# Side-chain swaps in a nanobody against a Burkholderia DUF2218 protein

The target was a DUF2218 domain-containing protein from Burkholderia.

Target sequence: MTARTMPNAQPAPFVSTAELTLPQADRVLFKLCKHYAIKVPVVFDEHRATVDFPYGVCRMLRTDDQLSLRCEADAADKLAQIQYVMDEHLALMSRNRQLVVEWQRA

Starting nanobody: QVQLVESGGGLVQAGGSLRLSCAASGFSVDVIAMAWFRRAPGKEREFVAYIYPLGGSTEYTDSVKGRFTISRDHAKNTVSLQMNSLRPEDTAVYYCAKGATGGRESYDYWGQGTRVTVSA

Here is the predicted structure of the unmutated complex.
């Protein structure tokens, strides 16, 4: 999918996505959301979540053991910060220190 | 630029306590993983304690669990290591390390170290 740039439009938000297959993804989503909610606004249920970081937003969608992630920020370094925080906590909550998240820029 | 300065080391008797501090500049200790490592005489640097970005989850090497506590102070932009029930084998130079944003469990900046000596 090719990104489109429009003349004189506001710059598009910086966006990245990832797809993961995780054992017990429902538990991973729950642990992530409960953990983040201590520090930042989180709205979530069994299938969806929105996490409002100071540096941008991350949205998650779970279907069975698949977790889809979409992160948005208004600067590249802020987007990298969201990705970093997500990398750290996905590894922690899935109990897999070898987990590698493959982020794709949109 | 990024700088890490450890302090709080010294000589202490076995069973005693010390609190190490790592003053950070050039970045916020809240947004990145921070860690303590140590190097005993003649040995390789070894992992001691880790604190995750955001939320404050921690991990420790087995030999210090229940005795050492890593924490951060947001207002002072510092990371601390509270060391209780010290043993002679805890004798080492202790280093503060800043995580790298491009990779988990990789560190791009290190402090100069602070020496801890635990006497029997």
């Amino acid at each position: 999918m090719t990104a489109r740039t429009m003349p004189n439009a506001q710059p598009a938000p910086f966006v990245s996505t990832a797809e993961l297959t995780l054992p017990q993804a429902d538990r991973v989503l729950f642990k992530l959301c409960k953990h983040y909610a201590i520090k930042v606004p989180v709205v979530f249920d069994e299938h969806r979540a929105t996490v409002d970081f100071p540096y941008g937003v991350c949205r998650m969608l779970r279907t069975d053991d698949q977790l889809s992630l979409r992160c948005e920020a208004d600067a590249a370094d802020k987007l990298a910060q969201i990705q970093y925080v997500m990398d750290e906590h996905l590894a922690l909550m899935s109990r897999n220190r070898q987990l590698v998240v493959e982020w794709q820029r949109a | 630029q990024v700088q890490l300065v450890e302090s709080g080391g010294g000589l202490v008797q076995a069973g005693g306590s010390l609190r190490l501090s790592c003053a950070a500049s050039g970045f916020s200790v809240d947004v990145i993983a921070m860690a303590w490592f140590r190097r005993a005489p003649g040995k390789e640097r070894e992992f001691v304690a880790y604190i995750y970005p955001l939320g404050g989850s921690t991990e420790y090497t087995d030999s210090v669990k229940g005795r050492f506590t890593i924490s951060r102070d947001h207002a002072k932009n510092t990371v601390s290591l509270q060391m209780n029930s010290l043993r002679p084998e805890d004798t080492a130079v202790y280093y503060c390390a800043k995580g790298a944003t491009g990779g988990r469990e990789s560190y791009d900046y290190w402090g100069q170290g602070t020496r801890v000596t635990v006497s029997a």

All structures and binding effects described here were predicted by computer, and none was measured.

## The rim of the site and CDR1

The first round combined G55D in the binder's CDR2 with R104T in CDR3 (numbering is sequential along each chain). Gly55 had grazed target His35 and Lys39, while Arg104 had rested against target Glu88, Ala91 and Arg97 and hydrogen-bonded to the backbone of Arg97 and Leu99. The predicted consequence for complex formation was a large loss. The variant could not be placed reliably on the target, so neither swap could be singled out.

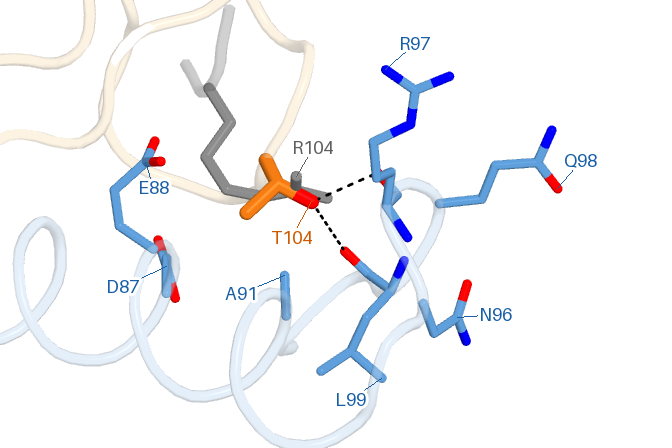
R104T near target Glu88, Arg97 and Leu99, with the old side chain gray, the new one orange and target residues blue. The close-ups each come from a single predicted structure, whose polar contacts are dashed; the text follows the consensus of the predictions, so the two can differ.

Round 2 tried V31D in CDR1, where valine had leaned on target Gln81 and made a backbone hydrogen bond to it. The resulting binder was predicted to grip more firmly than the start and became the current lead. Asp31 kept only the hydrogen bond, so its contacts left the gain unexplained.

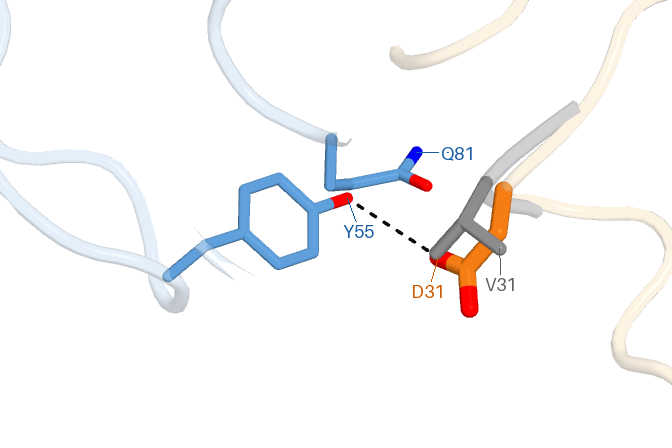
V31D beside target Tyr55 and Gln81.

Round 3 paired I32F with E105R. Ile32 had touched target Tyr84, and Glu105 had formed a salt bridge with target Arg97. Affinity was estimated to be higher than the current lead's, and both swaps were kept. Phe32 met target Gln81 and Asp31 reached target Tyr55, while Leu54 left target Tyr36. Arg105 put a like charge near target Arg97, a cost that the CDR1 packing may have outweighed, though neither swap was tested alone.

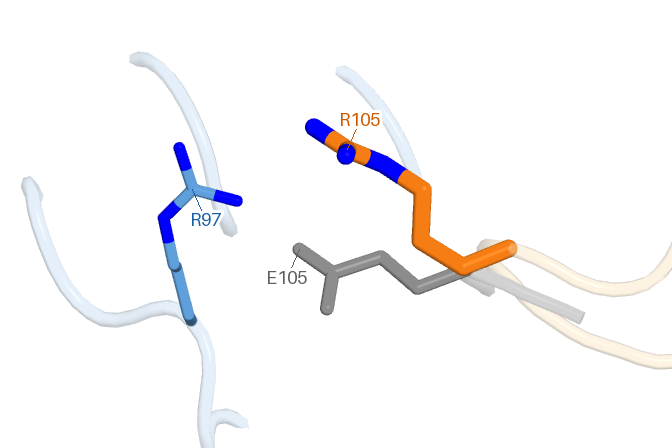
E105R beside target Arg97.

## CDR2 and the target helices

Round 4 made G56D at a glycine that had skimmed target His35. The computed effect on binding was a gain, and the swap was carried forward. Asp56 only brushed target His35 and Lys39, but its negative charge plausibly suited the nearby lysine.

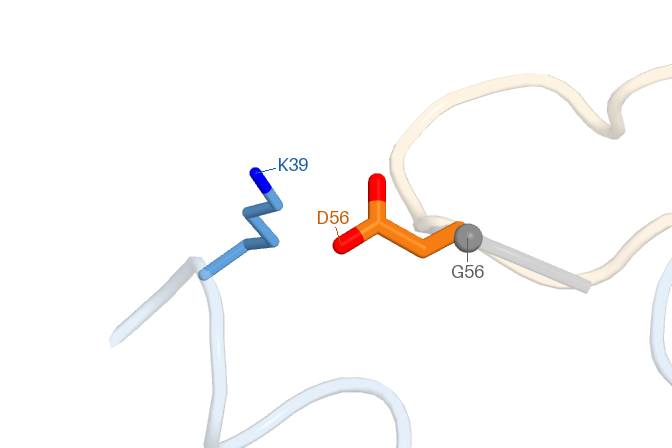
G56D beside target Lys39.

Round 5 tested Y52H, replacing a ring that had lain against target Glu88 and Leu92. This yielded a binder expected to hold far less firmly than the current lead. His52 hydrogen-bonded to Glu88 and still touched Leu92, suggesting that a new polar bond was poor compensation for a less hydrophobic side chain.

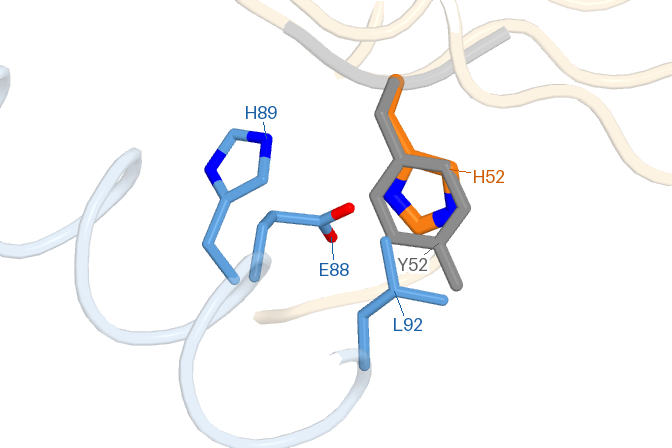
Y52H with target Glu88, His89 and Leu92.

Round 6 joined P53I to A100M. Pro53 had nestled against target Tyr84 and Glu88, its backbone hydrogen-bonded to target His89; Ala100 had scarcely reached Tyr84. Estimated affinity fell far below the current lead's, and no dependable bound structure emerged. Losing proline's rigidity may have unsettled CDR2, although the methionine could also have contributed.

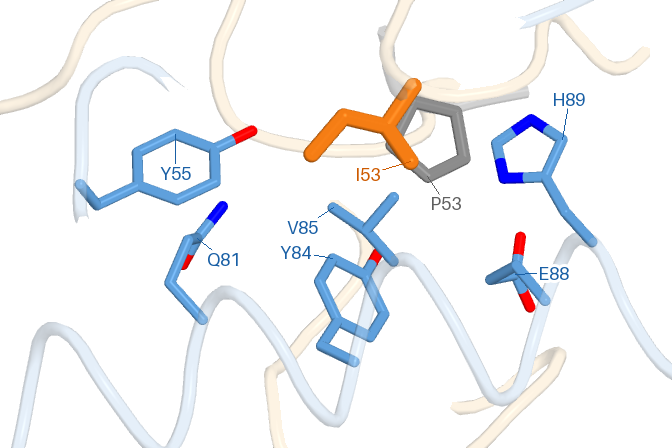
P53I among target Tyr84, Val85, Glu88 and His89.

In round 7, Y50R replaced a tyrosine that had hydrogen-bonded to target Glu88. The predicted result was a large loss of binding, and the current lead stood. Arg50 sat near target Arg97, so charge repulsion probably compounded the missing hydrogen bond.

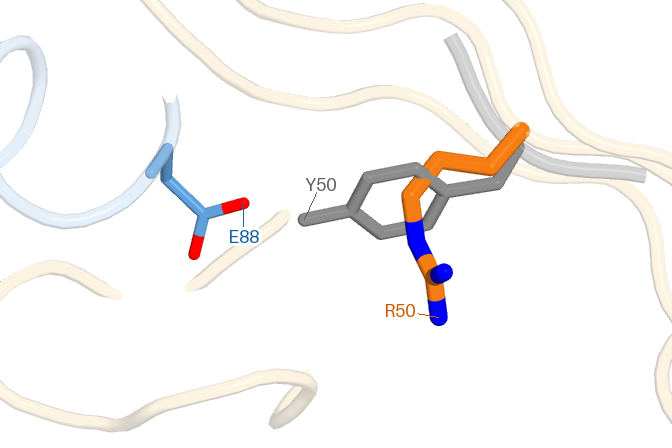
Y50R beside target Glu88.

Round 8 combined Y52V and S57V. Tyr52 had contacted target Glu88 and Leu92, while Ser57 had lightly touched target His35 and Leu92. The pair gave a firmer modelled grip, and this variant became the current lead. Val52 fitted against target Glu88, His89 and Leu92, and Val57 against target His35, Leu92 and Met93.

Nearby, Tyr50 reached target Leu92, Pro53 reached target Val85, and Asp56 formed a salt bridge with target Lys39, although Arg104 lost some packing. Compact nonpolar side chains seemed to let CDR2 settle closer to the helices.

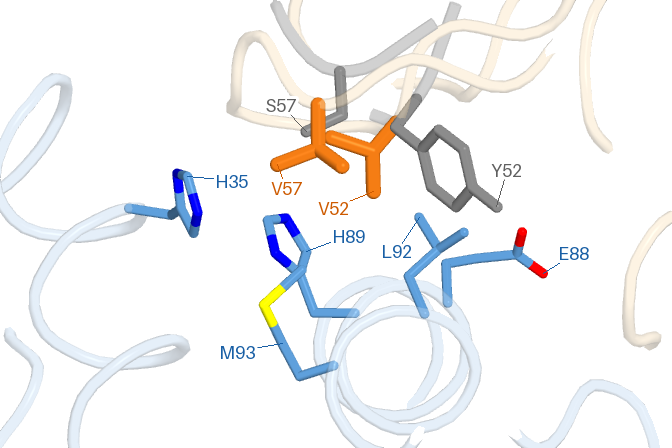
Y52V and S57V with target His35, Glu88, His89, Leu92 and Met93.

## CDR3 along the Tyr84 helix and Arg97 loop

Round 9 introduced A100E and T101V. Ala100 had grazed target Tyr84, and Thr101 had rested on it. Affinity was estimated to exceed the current lead's, and both swaps stayed. Glu100 remained peripheral, whereas Val101 covered target Ala80 and Tyr84, and Phe32 gave up a contact with that tyrosine. Exchanging a hydroxyl for a methyl may have suited this nonpolar patch, but the swaps were not separated.

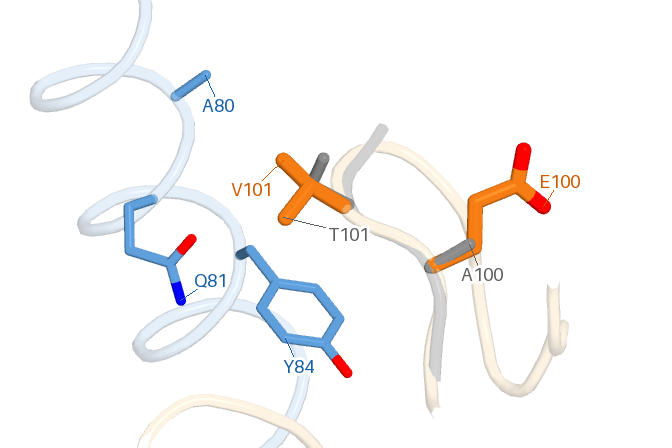
T101V and A100E near target Ala80, Gln81 and Tyr84.

Round 10 tried R104N with R105I. By then Arg104 lay against target Val100, and Arg105, though still near target Arg97, made a salt bridge and a backbone hydrogen bond to target Glu88. The computed consequence was a large loss of binding, and neither swap was kept. Asn104 hardly reached the target, and Ile105 touched Arg97 instead of Glu88. Losing the Glu88 bonds was one likely cause.

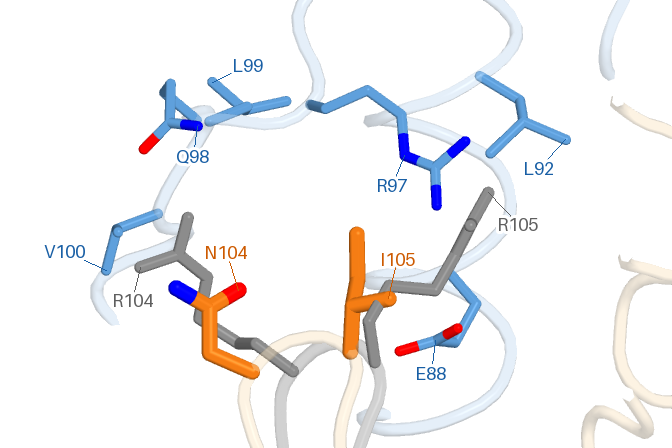
R105I and R104N with target Glu88, Arg97, Leu99 and Val100.

## CDR2 and its neighbors

Round 11 paired V52Y with L54F. Val52 had touched target Glu88, His89 and Leu92, and Leu54 had touched target Val40 and Phe53. This binder was predicted to grip far less firmly than the current lead. Phe54 spread onto target Tyr36, Lys39, Pro54 and Val85 as well, yet binder positions 50, 52, 53 and 57 all lost packing. The larger rings may have propped the loop away from the helix.

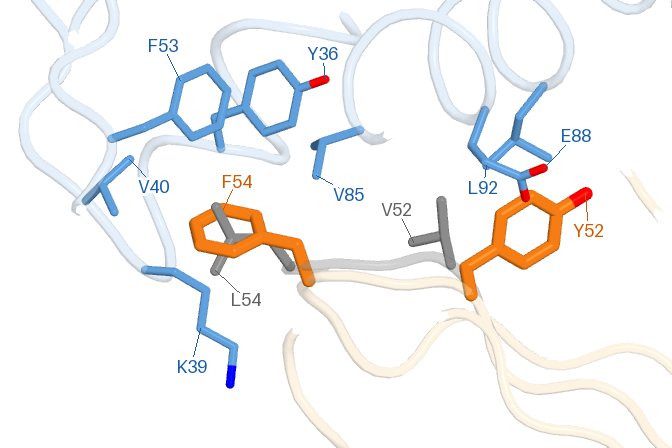
L54F and V52Y with target Tyr36, Val40, Phe53, Glu88 and Leu92.

Round 12 made F32L and Y50T. Phe32 had only skimmed target Gln81 and Tyr84, whereas Tyr50 had hydrogen-bonded to target Glu88 and leaned on target Leu92. Estimated affinity was lower than the current lead's. Leu32 settled on Tyr84, but Thr50 made no lasting contact, probably because it was too short.

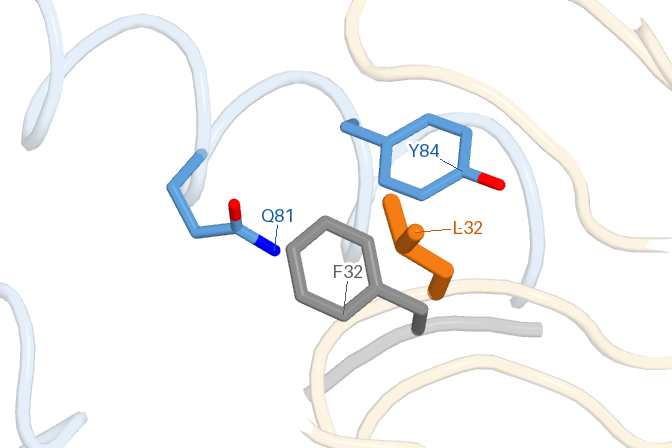
F32L beside target Gln81 and Tyr84.

Round 13 combined E59Q and E100L. Glu59 had touched target Leu92 and formed a salt bridge with target Arg97, while Glu100 had brushed target Tyr84. Complex formation was predicted to suffer greatly, and the pair was dropped. No trustworthy placement was found, so the loss of the charge facing Arg97 remained only a plausible cause.

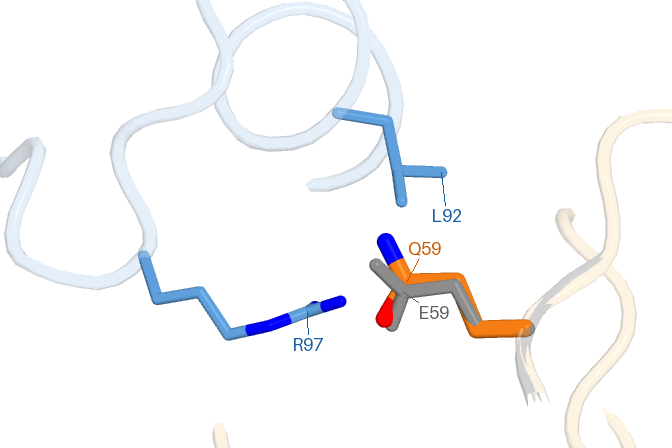
E59Q near target Leu92 and Arg97, with the variant laid onto the earlier design's pose.

Round 14 tested L54I at the leucine resting on target Val40 and Phe53. It yielded a binder with a far weaker modelled grip than the current lead. Ile54 found no stable contact and the binder shifted, breaking the salt bridge from Asp56 to target Lys39. Isoleucine matches leucine in size but branches nearer the backbone, so shape apparently mattered.

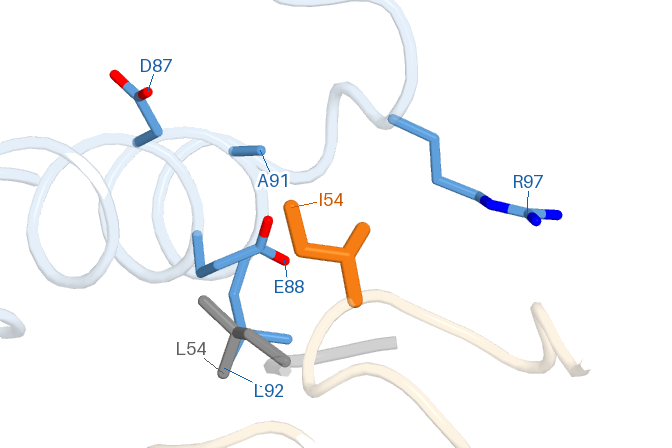
L54I with target Glu88, Leu92 and Arg97, the old binder laid onto the new pose.

Round 15 made V52Y alone, at the valine contacting target Glu88, His89 and Leu92. Affinity was estimated to be lower than the current lead's. Tyr52 missed His89, and Tyr50, Pro53 and Leu54 each lost a packing partner, despite some new contacts. This supported a contribution from Val52 in round 8 and suggested that L54F had deepened the loss in round 11.

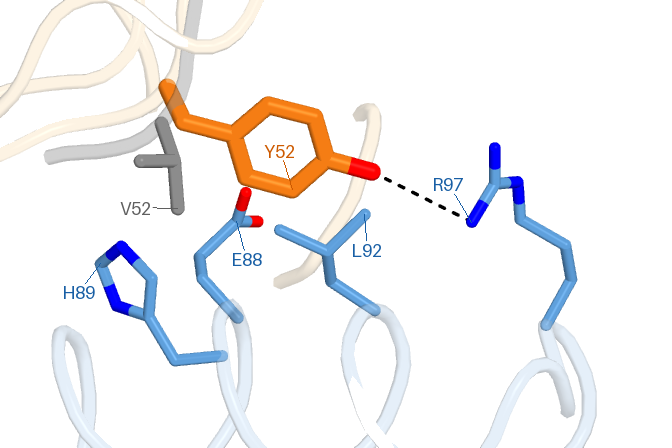
V52Y with target Glu88, His89, Leu92 and Arg97.

Round 16 tried P53L. Pro53 had fitted against target Tyr84, Val85 and Glu88, with a backbone hydrogen bond to target His89. The predicted consequence was a large loss of binding against the current lead. As in round 6, no reliable complex emerged, consistent with proline shaping the loop.

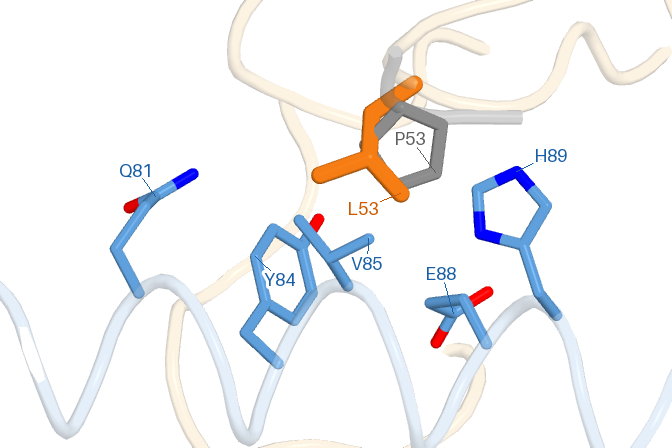
P53L among target Tyr84, Val85, Glu88 and His89.

## The whole interface

The best design came from round 9 and carried V31D, I32F, Y52V, G56D, S57V, A100E, T101V and E105R. It was predicted to bind far better than the start, with a confidently modelled interface.

Final nanobody: QVQLVESGGGLVQAGGSLRLSCAASGFSVDDFAMAWFRRAPGKEREFVAYIVPLGDVTEYTDSVKGRFTISRDHAKNTVSLQMNSLRPEDTAVYYCAKGEVGGRRSYDYWGQGTRVTVSA

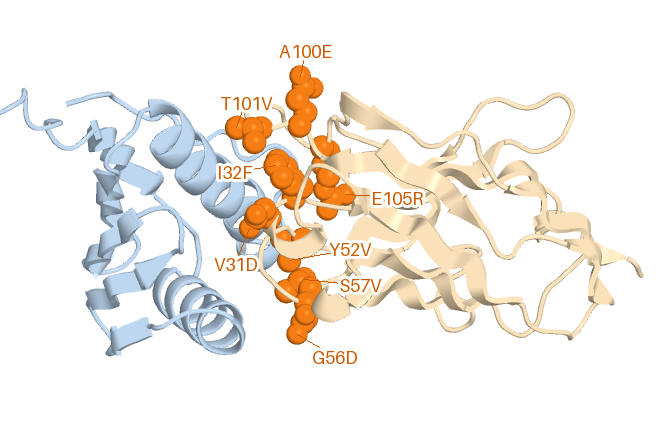
The final complex, with the target pale blue, the binder pale orange and side chains that differ from the start as orange spheres.

The predictions favored a closely fitted, largely nonpolar CDR2: Val52, Pro53 and Val57 along the target helix spanning Tyr84 to Met93, and Leu54 against target Val40 and Phe53. Tyr50 supplied both a hydrogen bond to target Glu88 and packing against target Leu92, while Val101 extended the nonpolar contact to target Ala80.

Around this core, they favored complementary polar groups: Asp31 hydrogen-bonded to target Tyr55, Asp56 facing target Lys39, Glu59 facing target Arg97, and Arg105 facing target Glu88. The evidence for binder positions 57, 59, 101 and 105 came only from paired swaps and was less certain.

The predictions disfavored replacing the binder's Pro53, reshaping Leu54, putting histidine or tyrosine at 52, or placing arginine at 50. Paired swaps also argued against shortening Tyr50, neutralizing Glu59 or removing Arg104 and Arg105 together. Extra contacts at one residue tended not to help when its neighbors lost their fit.